Engineer: A tyrosine flanked by acidic residues marks the site on our target, a NIF system FeS cluster assembly NifU N-terminal domain-containing protein.

The target sequence is MDDLYREYILDHYKHPRNFGELETRDAEFSDTNPLCGDELSVHLRLDGDRVSDVRFHGQGCAISQATASIISDELKGKTVAEIAGLGRRFVADELGIELSPTRLKCGLLSLKIVQGALLGTDEWPGGTPEADPRPEEVAHLKDEI

The starting minibinder is MSASDRRFLREAAIVLLFLRARRDRRVRRNDGGYGRRTESLVRKLLDFIMRQARDRGLAEEVERLLQ

Structure prediction before any mutation:
Amino acid sequence: MDDLYREYILDHYKHPRNFGELETRDAEFSDTNPLCGDELSVHLRLDGDRVSDVRFHGQGCAISQATASIISDELKGKTVAEIAGLGRRFVADELGIELSPTRLKCGLLSLKIVQGALLGTDEWPGGTPEADPRPEEVAHLKDEI
Amino acid sequence: MSASDRRFLREAAIVLLFLRARRDRRVRRNDGGYGRRTESLVRKLLDFIMRQARDRGLAEEVERLLQ
Repeated sequence: MDDLYREYILDHYKHPRNFGELETRDAEFSDTNPLCGDELSVHLRLDGDRVSDVRFHGQGCAISQATASIISDELKGKTVAEIAGLGRRFVADELGIELSPTRLKCGLLSLKIVQGALLGTDEWPGGTPEADPRPEEVAHLKDEI
Repeated sequence: MSASDRRFLREAAIVLLFLRARRDRRVRRNDGGYGRRTESLVRKLLDFIMRQARDRGLAEEVERLLQ
């Protein structure tokens, strides 16, 4: 399972779904995870209170990029209220693994910027640990899967 | 069939068994909320496995695993 699962993650990293920009959009947000050097942006289109379309663009580690790709289809059709309630568990369920504390913010960056775009917040999603690892403790993890 | 293809089929069988177990729980519990999360992972992994199978010329073999 590890090799096949790794290839599944690499597929989303190398061939991200819903990647790029929306020419017409209702919300957008960009942020970074300075611990890993990840940079991610999101564009959203809304139909009423529901997300009708989404695009991510940016660069970063395989976990951040693959997570953005994996959740992008699942965000379509959700209400703003539903997305506001998503947190660490949603990302873990969609990935099918639990993220370690050192990789947690890599996996949560995509959800963070979606919530930032929709809610105007600059807070990590629910369930995120308050304290960050020191930069030197995680610098080597950005290219690992 | 190559050693790589045999490994792929063994791993695919394990993943498909895992995915069936998750679907069975969803059906028994009749929980729409939980079922949606489980269903999206099942769908994405199955789609990936079938694409890998087609690329290897093993689609029929994997389809038999689904039976």

What holds them together?

Analyst: Every structure and binding outcome here is computed, not measured. The binder's second helix lies against that tyrosine, Y8, and offers basic side chains to the target's D11, E74, D93 and E94. Its first helix meets the target's N-terminus, around L4. This design is our first reference.

Engineer: Is the variant with E11→K and L41→R a gain, a loss or neutral for binding?

Analyst: A predicted loss. In the reference, binder E11 hydrogen-bonds to the backbone of target L4, near the like-charged D3, and binder L41 rests against target G96. The variant has no reliable pose, so neither mutation can be singled out.

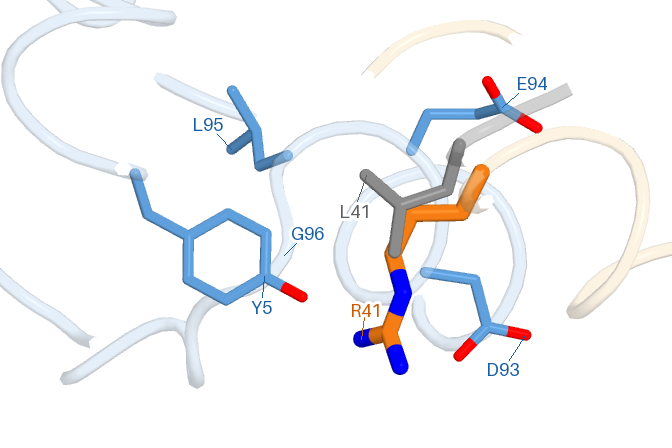
L41→R near target Y5, D93, E94, L95 and G96, with the old side chain gray, the new one orange and target residues blue. Dashes in these pictures mark polar contacts in a single prediction; some don't hold up in repeat predictions, and the text doesn't count them.

Engineer: How would you describe the impact of E11→D?

Analyst: Negligible, by the prediction. The shorter aspartate still touches target L4 and keeps a negative charge near D3. The backbone hydrogen bond disappears, so it probably contributes little.

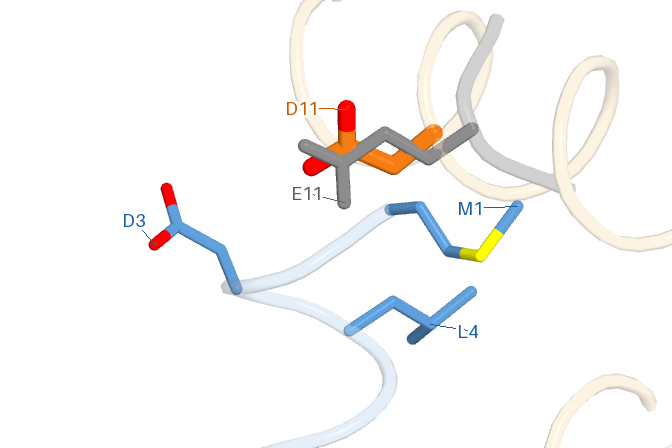
E11→D beside target M1, D3 and L4.

Engineer: Would V15→W with R51→E bind less well than the reference?

Analyst: Yes, the prediction is weaker binding, with no dependable pose. Binder V15 touches target M1, where tryptophan may be too bulky. Binder R51 forms a salt bridge with target D11, which glutamate could repel, despite suiting the nearby target R17.

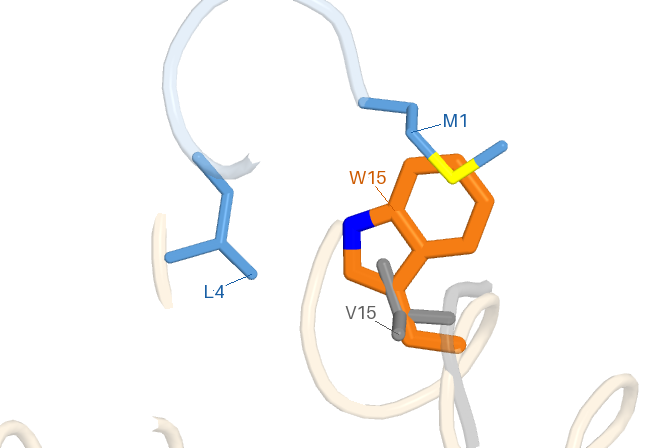
V15→W, overlaid on the earlier pose, with target M1 and L4.

Engineer: Does L41→V with R51→K compromise binding?

Analyst: It is predicted to, and the pose is again uncertain. Valine shortens the reach toward target G96, and lysine keeps the charge facing target D11 but loses arginine's broad hydrogen-bonding head. Either change could matter.

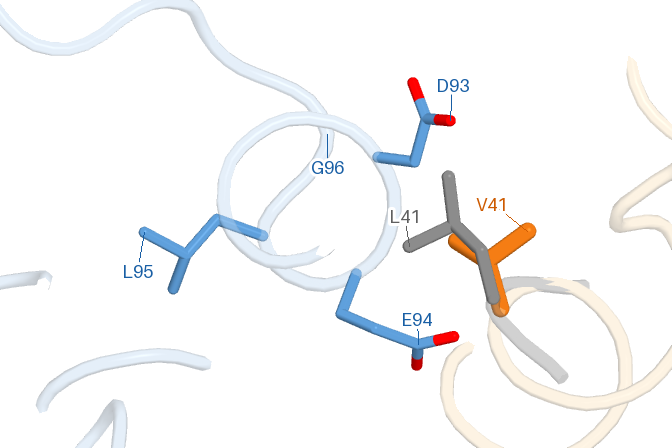
L41→V, overlaid on the earlier pose, with target D93, E94, L95 and G96.

Engineer: How would you label E11→S with R37→A?

Analyst: A large predicted gain, making this the new reference. Serine keeps contact with target L4 and removes the negative charge near D3. Alanine gives up arginine's salt bridge with target D93 but still sits against that residue. Less repulsion or a closer fit could explain it, but the mutations aren't tested separately.

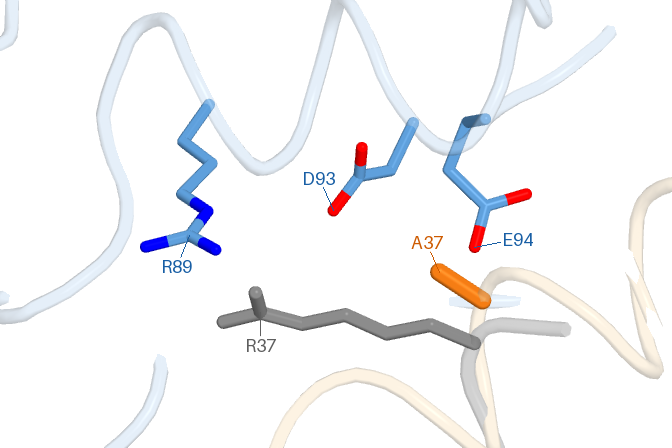
R37→A beside target R89, D93 and E94.

Engineer: What is the impact of A37→L?

Analyst: Strongly negative, in the prediction. Leucine loses alanine's contact with target D93, and the pose shifts. Binder R22 loses its salt bridge to D93, and binder Y34 leaves target R89. A branched, greasy side chain seems a poor fit beside this acidic patch.

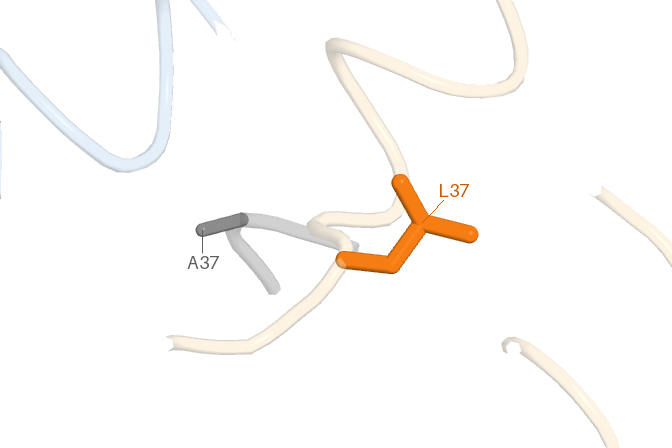
A37→L, with the old binder overlaid on the new pose and no target residue close enough to show.

Engineer: Would V42→L with A59→S bind less well?

Analyst: Yes, predicted binding drops. Neither position holds a lasting target contact before or after, so the effect may come through the binder's fold. New contacts form with target M1 and E7, while binder R22, Y34 and L41 lose theirs with target D93, R89 and G96.

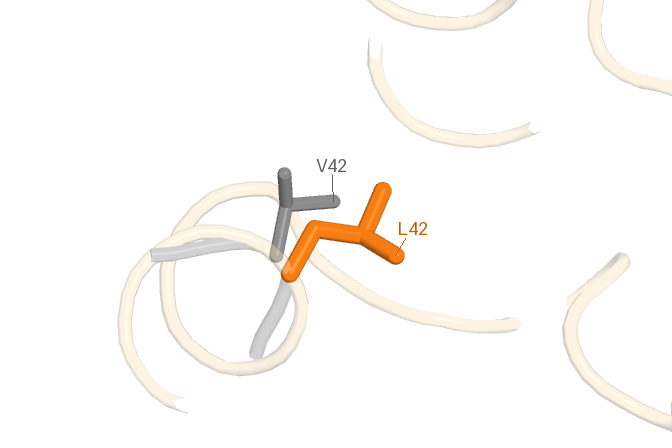
V42→L, with no target residue close enough to show.

Engineer: Does R43→Y compromise binding?

Analyst: Yes, according to the prediction. Arginine forms a salt bridge with target E74, whereas uncharged tyrosine finds no stable partner. Binder Y34 also loses target R89. The charge pairing likely matters.

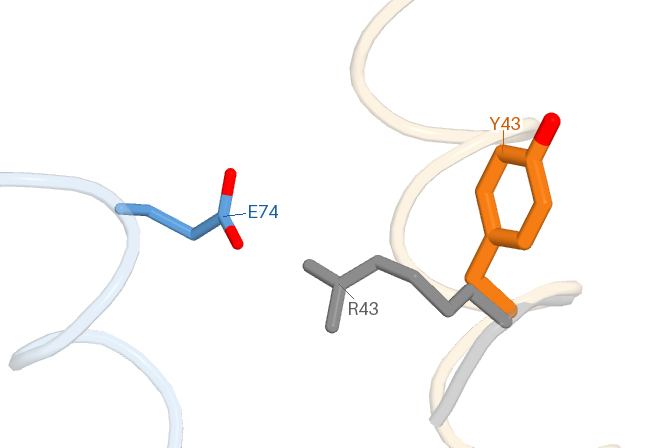
R43→Y beside target E74.

Engineer: Gain, loss or neutral for S40→T with I49→A?

Analyst: A large predicted loss. Binder S40 hydrogen-bonds to target E74 and E94, which threonine only grazes, perhaps because its extra methyl misdirects the hydroxyl. Alanine still touches target L4, as isoleucine does. Contacts with target R89, D93 and G96 also go, though the blame can't be divided.

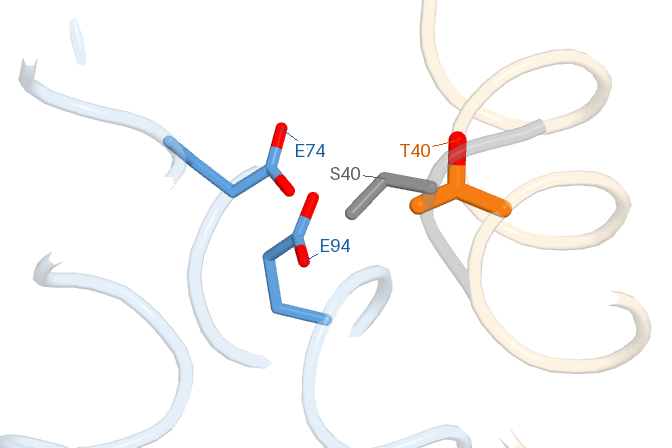
S40→T beside target E74 and E94.

Engineer: How would you describe the impact of S40→R with K44→L?

Analyst: Predicted to be strongly negative, with no trustworthy pose. Binder K44 lays its chain against target Y8 and I70 and pairs its charge with E74 and E94. Leucine can supply only the greasy part, and arginine may crowd the space where S40 bonds to those glutamates.

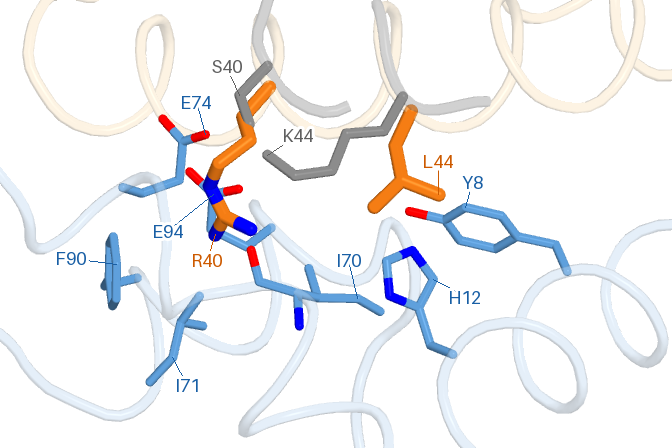
K44→L and S40→R, overlaid on the earlier pose, with target residues including Y8, I70, E74 and E94.

Engineer: Would A12→M with R26→H bind less well?

Analyst: Yes, much less well in the model. Methionine presses against target L4, which alanine only brushes, but the pose shifts and binder F8 and S11 lose L4. Histidine drops arginine's salt bridge with target D93, along with its unfavorable proximity to R89. Crowding or the lost pairing could be responsible.

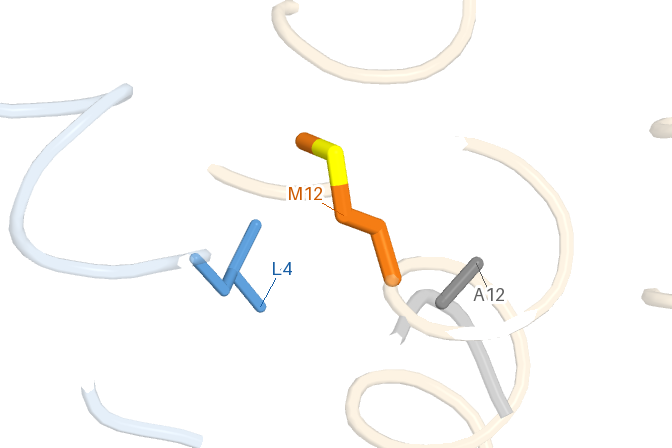
A12→M beside target L4.

Engineer: Does I14→Q with R36→G compromise binding?

Analyst: No, it's a predicted improvement and becomes the reference. Neither original residue keeps a target contact. Glutamine now skims target D2, glycine skims E94, and binder Y34 gains contact with target F90. The binder may settle more snugly, but such light contacts don't establish why.

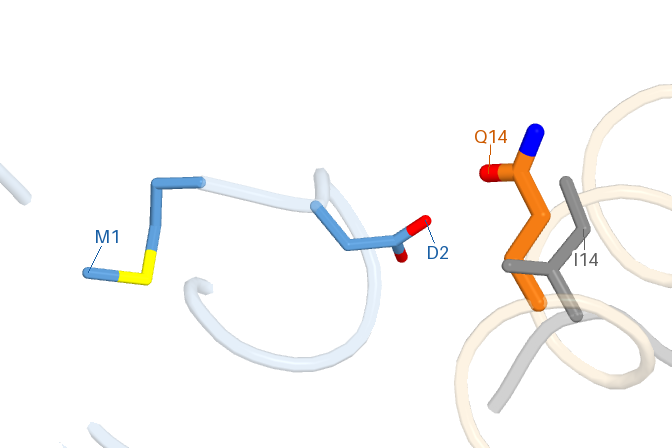
I14→Q near target M1 and D2.

Engineer: How would you label V15→I?

Analyst: A predicted gain, and it carries forward as the reference. Valine here touches target D2 and L4, while the longer isoleucine meets L4 and Y5, more suitable partners for a hydrocarbon. Binder I49 loses its hold on L4, but binder Y34 gains contact with target L86 and a hydrogen bond to the G85 backbone.

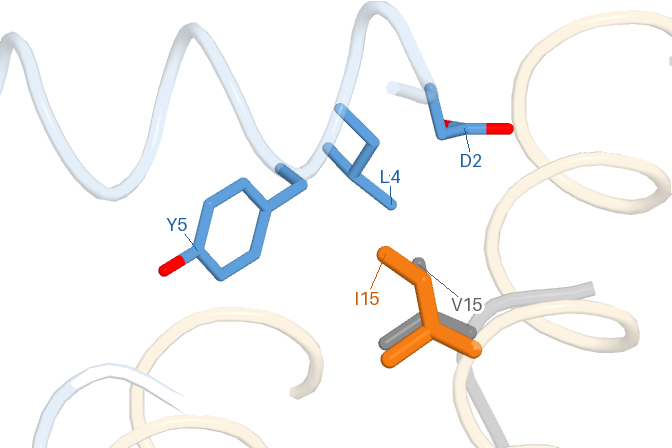
V15→I beside target D2, L4 and Y5.

Engineer: What is the impact of T38→S with S40→T?

Analyst: Strongly negative, as modelled. S38 adds hydrogen bonds to target E94 and the D93 backbone, where T38 has no regular contact. T40 keeps serine's bond to E94 but loses the one to E74. Binder R22 also loses target D93, and Y34 loses target G85 and L86. Both S40→T variants fare badly, which casts suspicion on that mutation without isolating it.

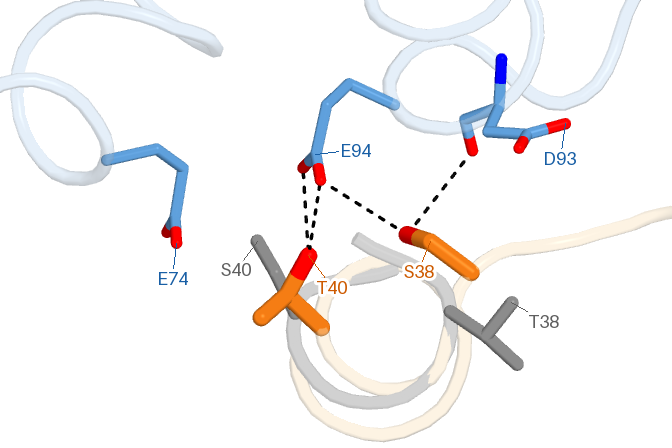
S40→T and T38→S near target E74, D93 and E94.

Engineer: Would I49→A with M50→I bind less well?

Analyst: Yes, far less well by prediction. Alanine actually touches target L4 more than isoleucine now does, and position 50 has no sustained target contact either way. Yet binder I15, R22 and Y34 lose their links to target Y5, D93 and G85. Altered packing within the binder is plausible, and I49→A appears in an earlier large loss too.

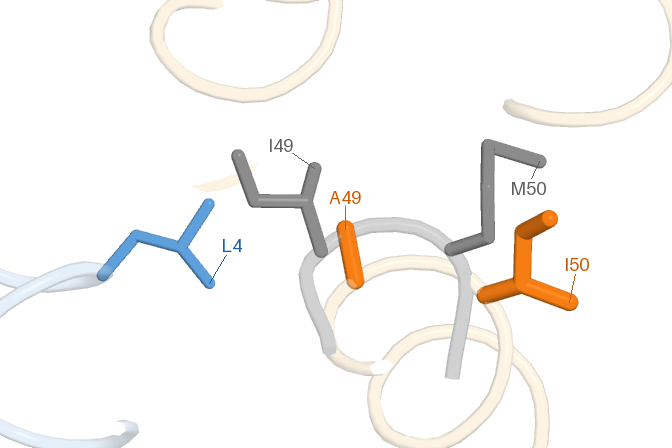
I49→A and M50→I near target L4.

Engineer: Does A59→S compromise binding?

Analyst: No, it is predicted to match the reference, which stays. Neither residue engages the target from this spot on the third helix. That points to V42→L in the earlier pairing, although the reference has since changed.

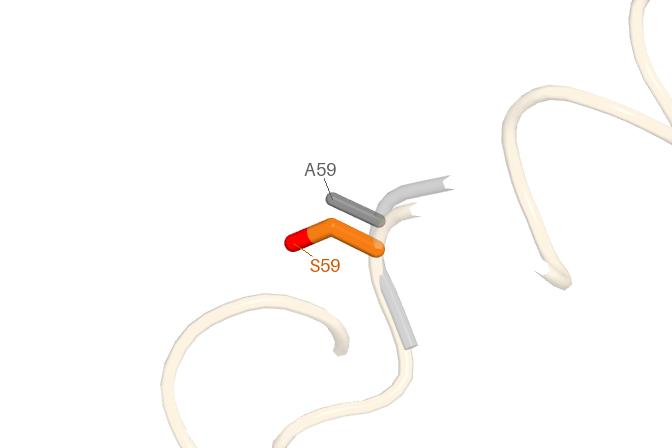
A59→S, with no target residue close enough to show.

Engineer: Gain, loss or neutral for F48→L with Q52→A?

Analyst: A large predicted loss, with no credible pose. Binder F48 spreads its ring across target L4, E7, Y8 and D11, while Q52 only brushes L4 and E7. Losing the ring is the likelier cause, though the pairing can't prove it.

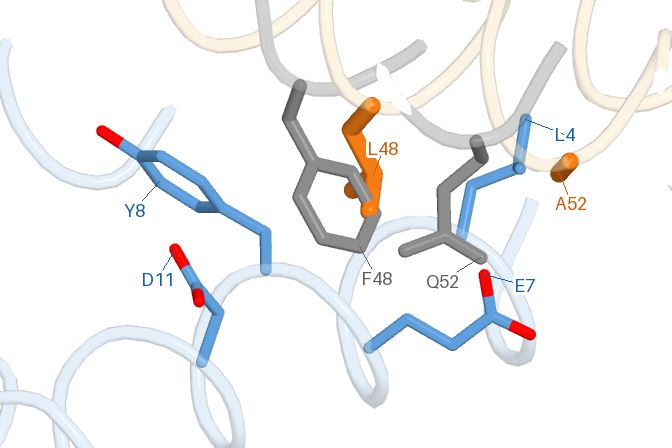
F48→L and Q52→A near target L4, E7, Y8 and D11.

Engineer: Which design is best overall?

Analyst: The one combining E11→S, I14→Q, V15→I, R36→G and R37→A. It is predicted to bind far better than the start, with a confidently modelled interface.

Its sequence is MSASDRRFLRSAAQILLFLRARRDRRVRRNDGGYGGATESLVRKLLDFIMRQARDRGLAEEVERLLQ

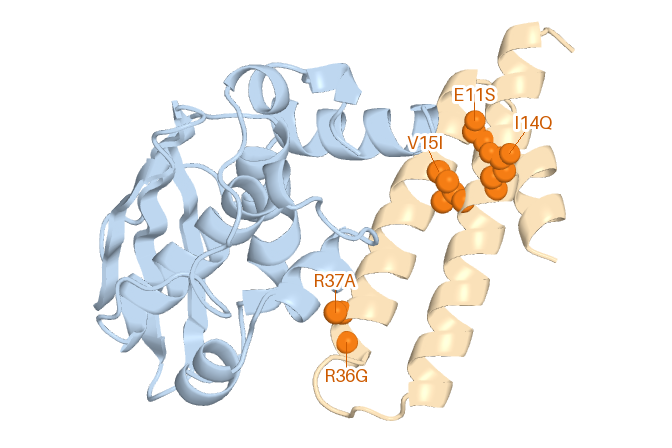
The whole final complex, with the target pale blue, the binder pale orange and side chains that differ from the start as orange spheres.

Engineer: What does this target want from a binder?

Analyst: The predictions favor hydrophobic cover for target L4, Y5 and Y8, supplied by binder F8, I15, L45 and the aromatic F48, with L41 against target G96. Target E74 and E94 suit a serine at binder position 40 and positive charges at 43 and 44. Binder R51 pairs with target D11, R22 pairs with target D93, and Y34 lies along target G85, L86, R89 and F90. Several of these roles rest on contacts or paired mutations alone.

The predictions also favor a small neutral residue at binder position 11 together with alanine at 37. They argue against leucine at 37, losing the charge at 43 and, less certainly, enlarging S40, shrinking F48 or I49, or disturbing residues like V42 that may support the fold.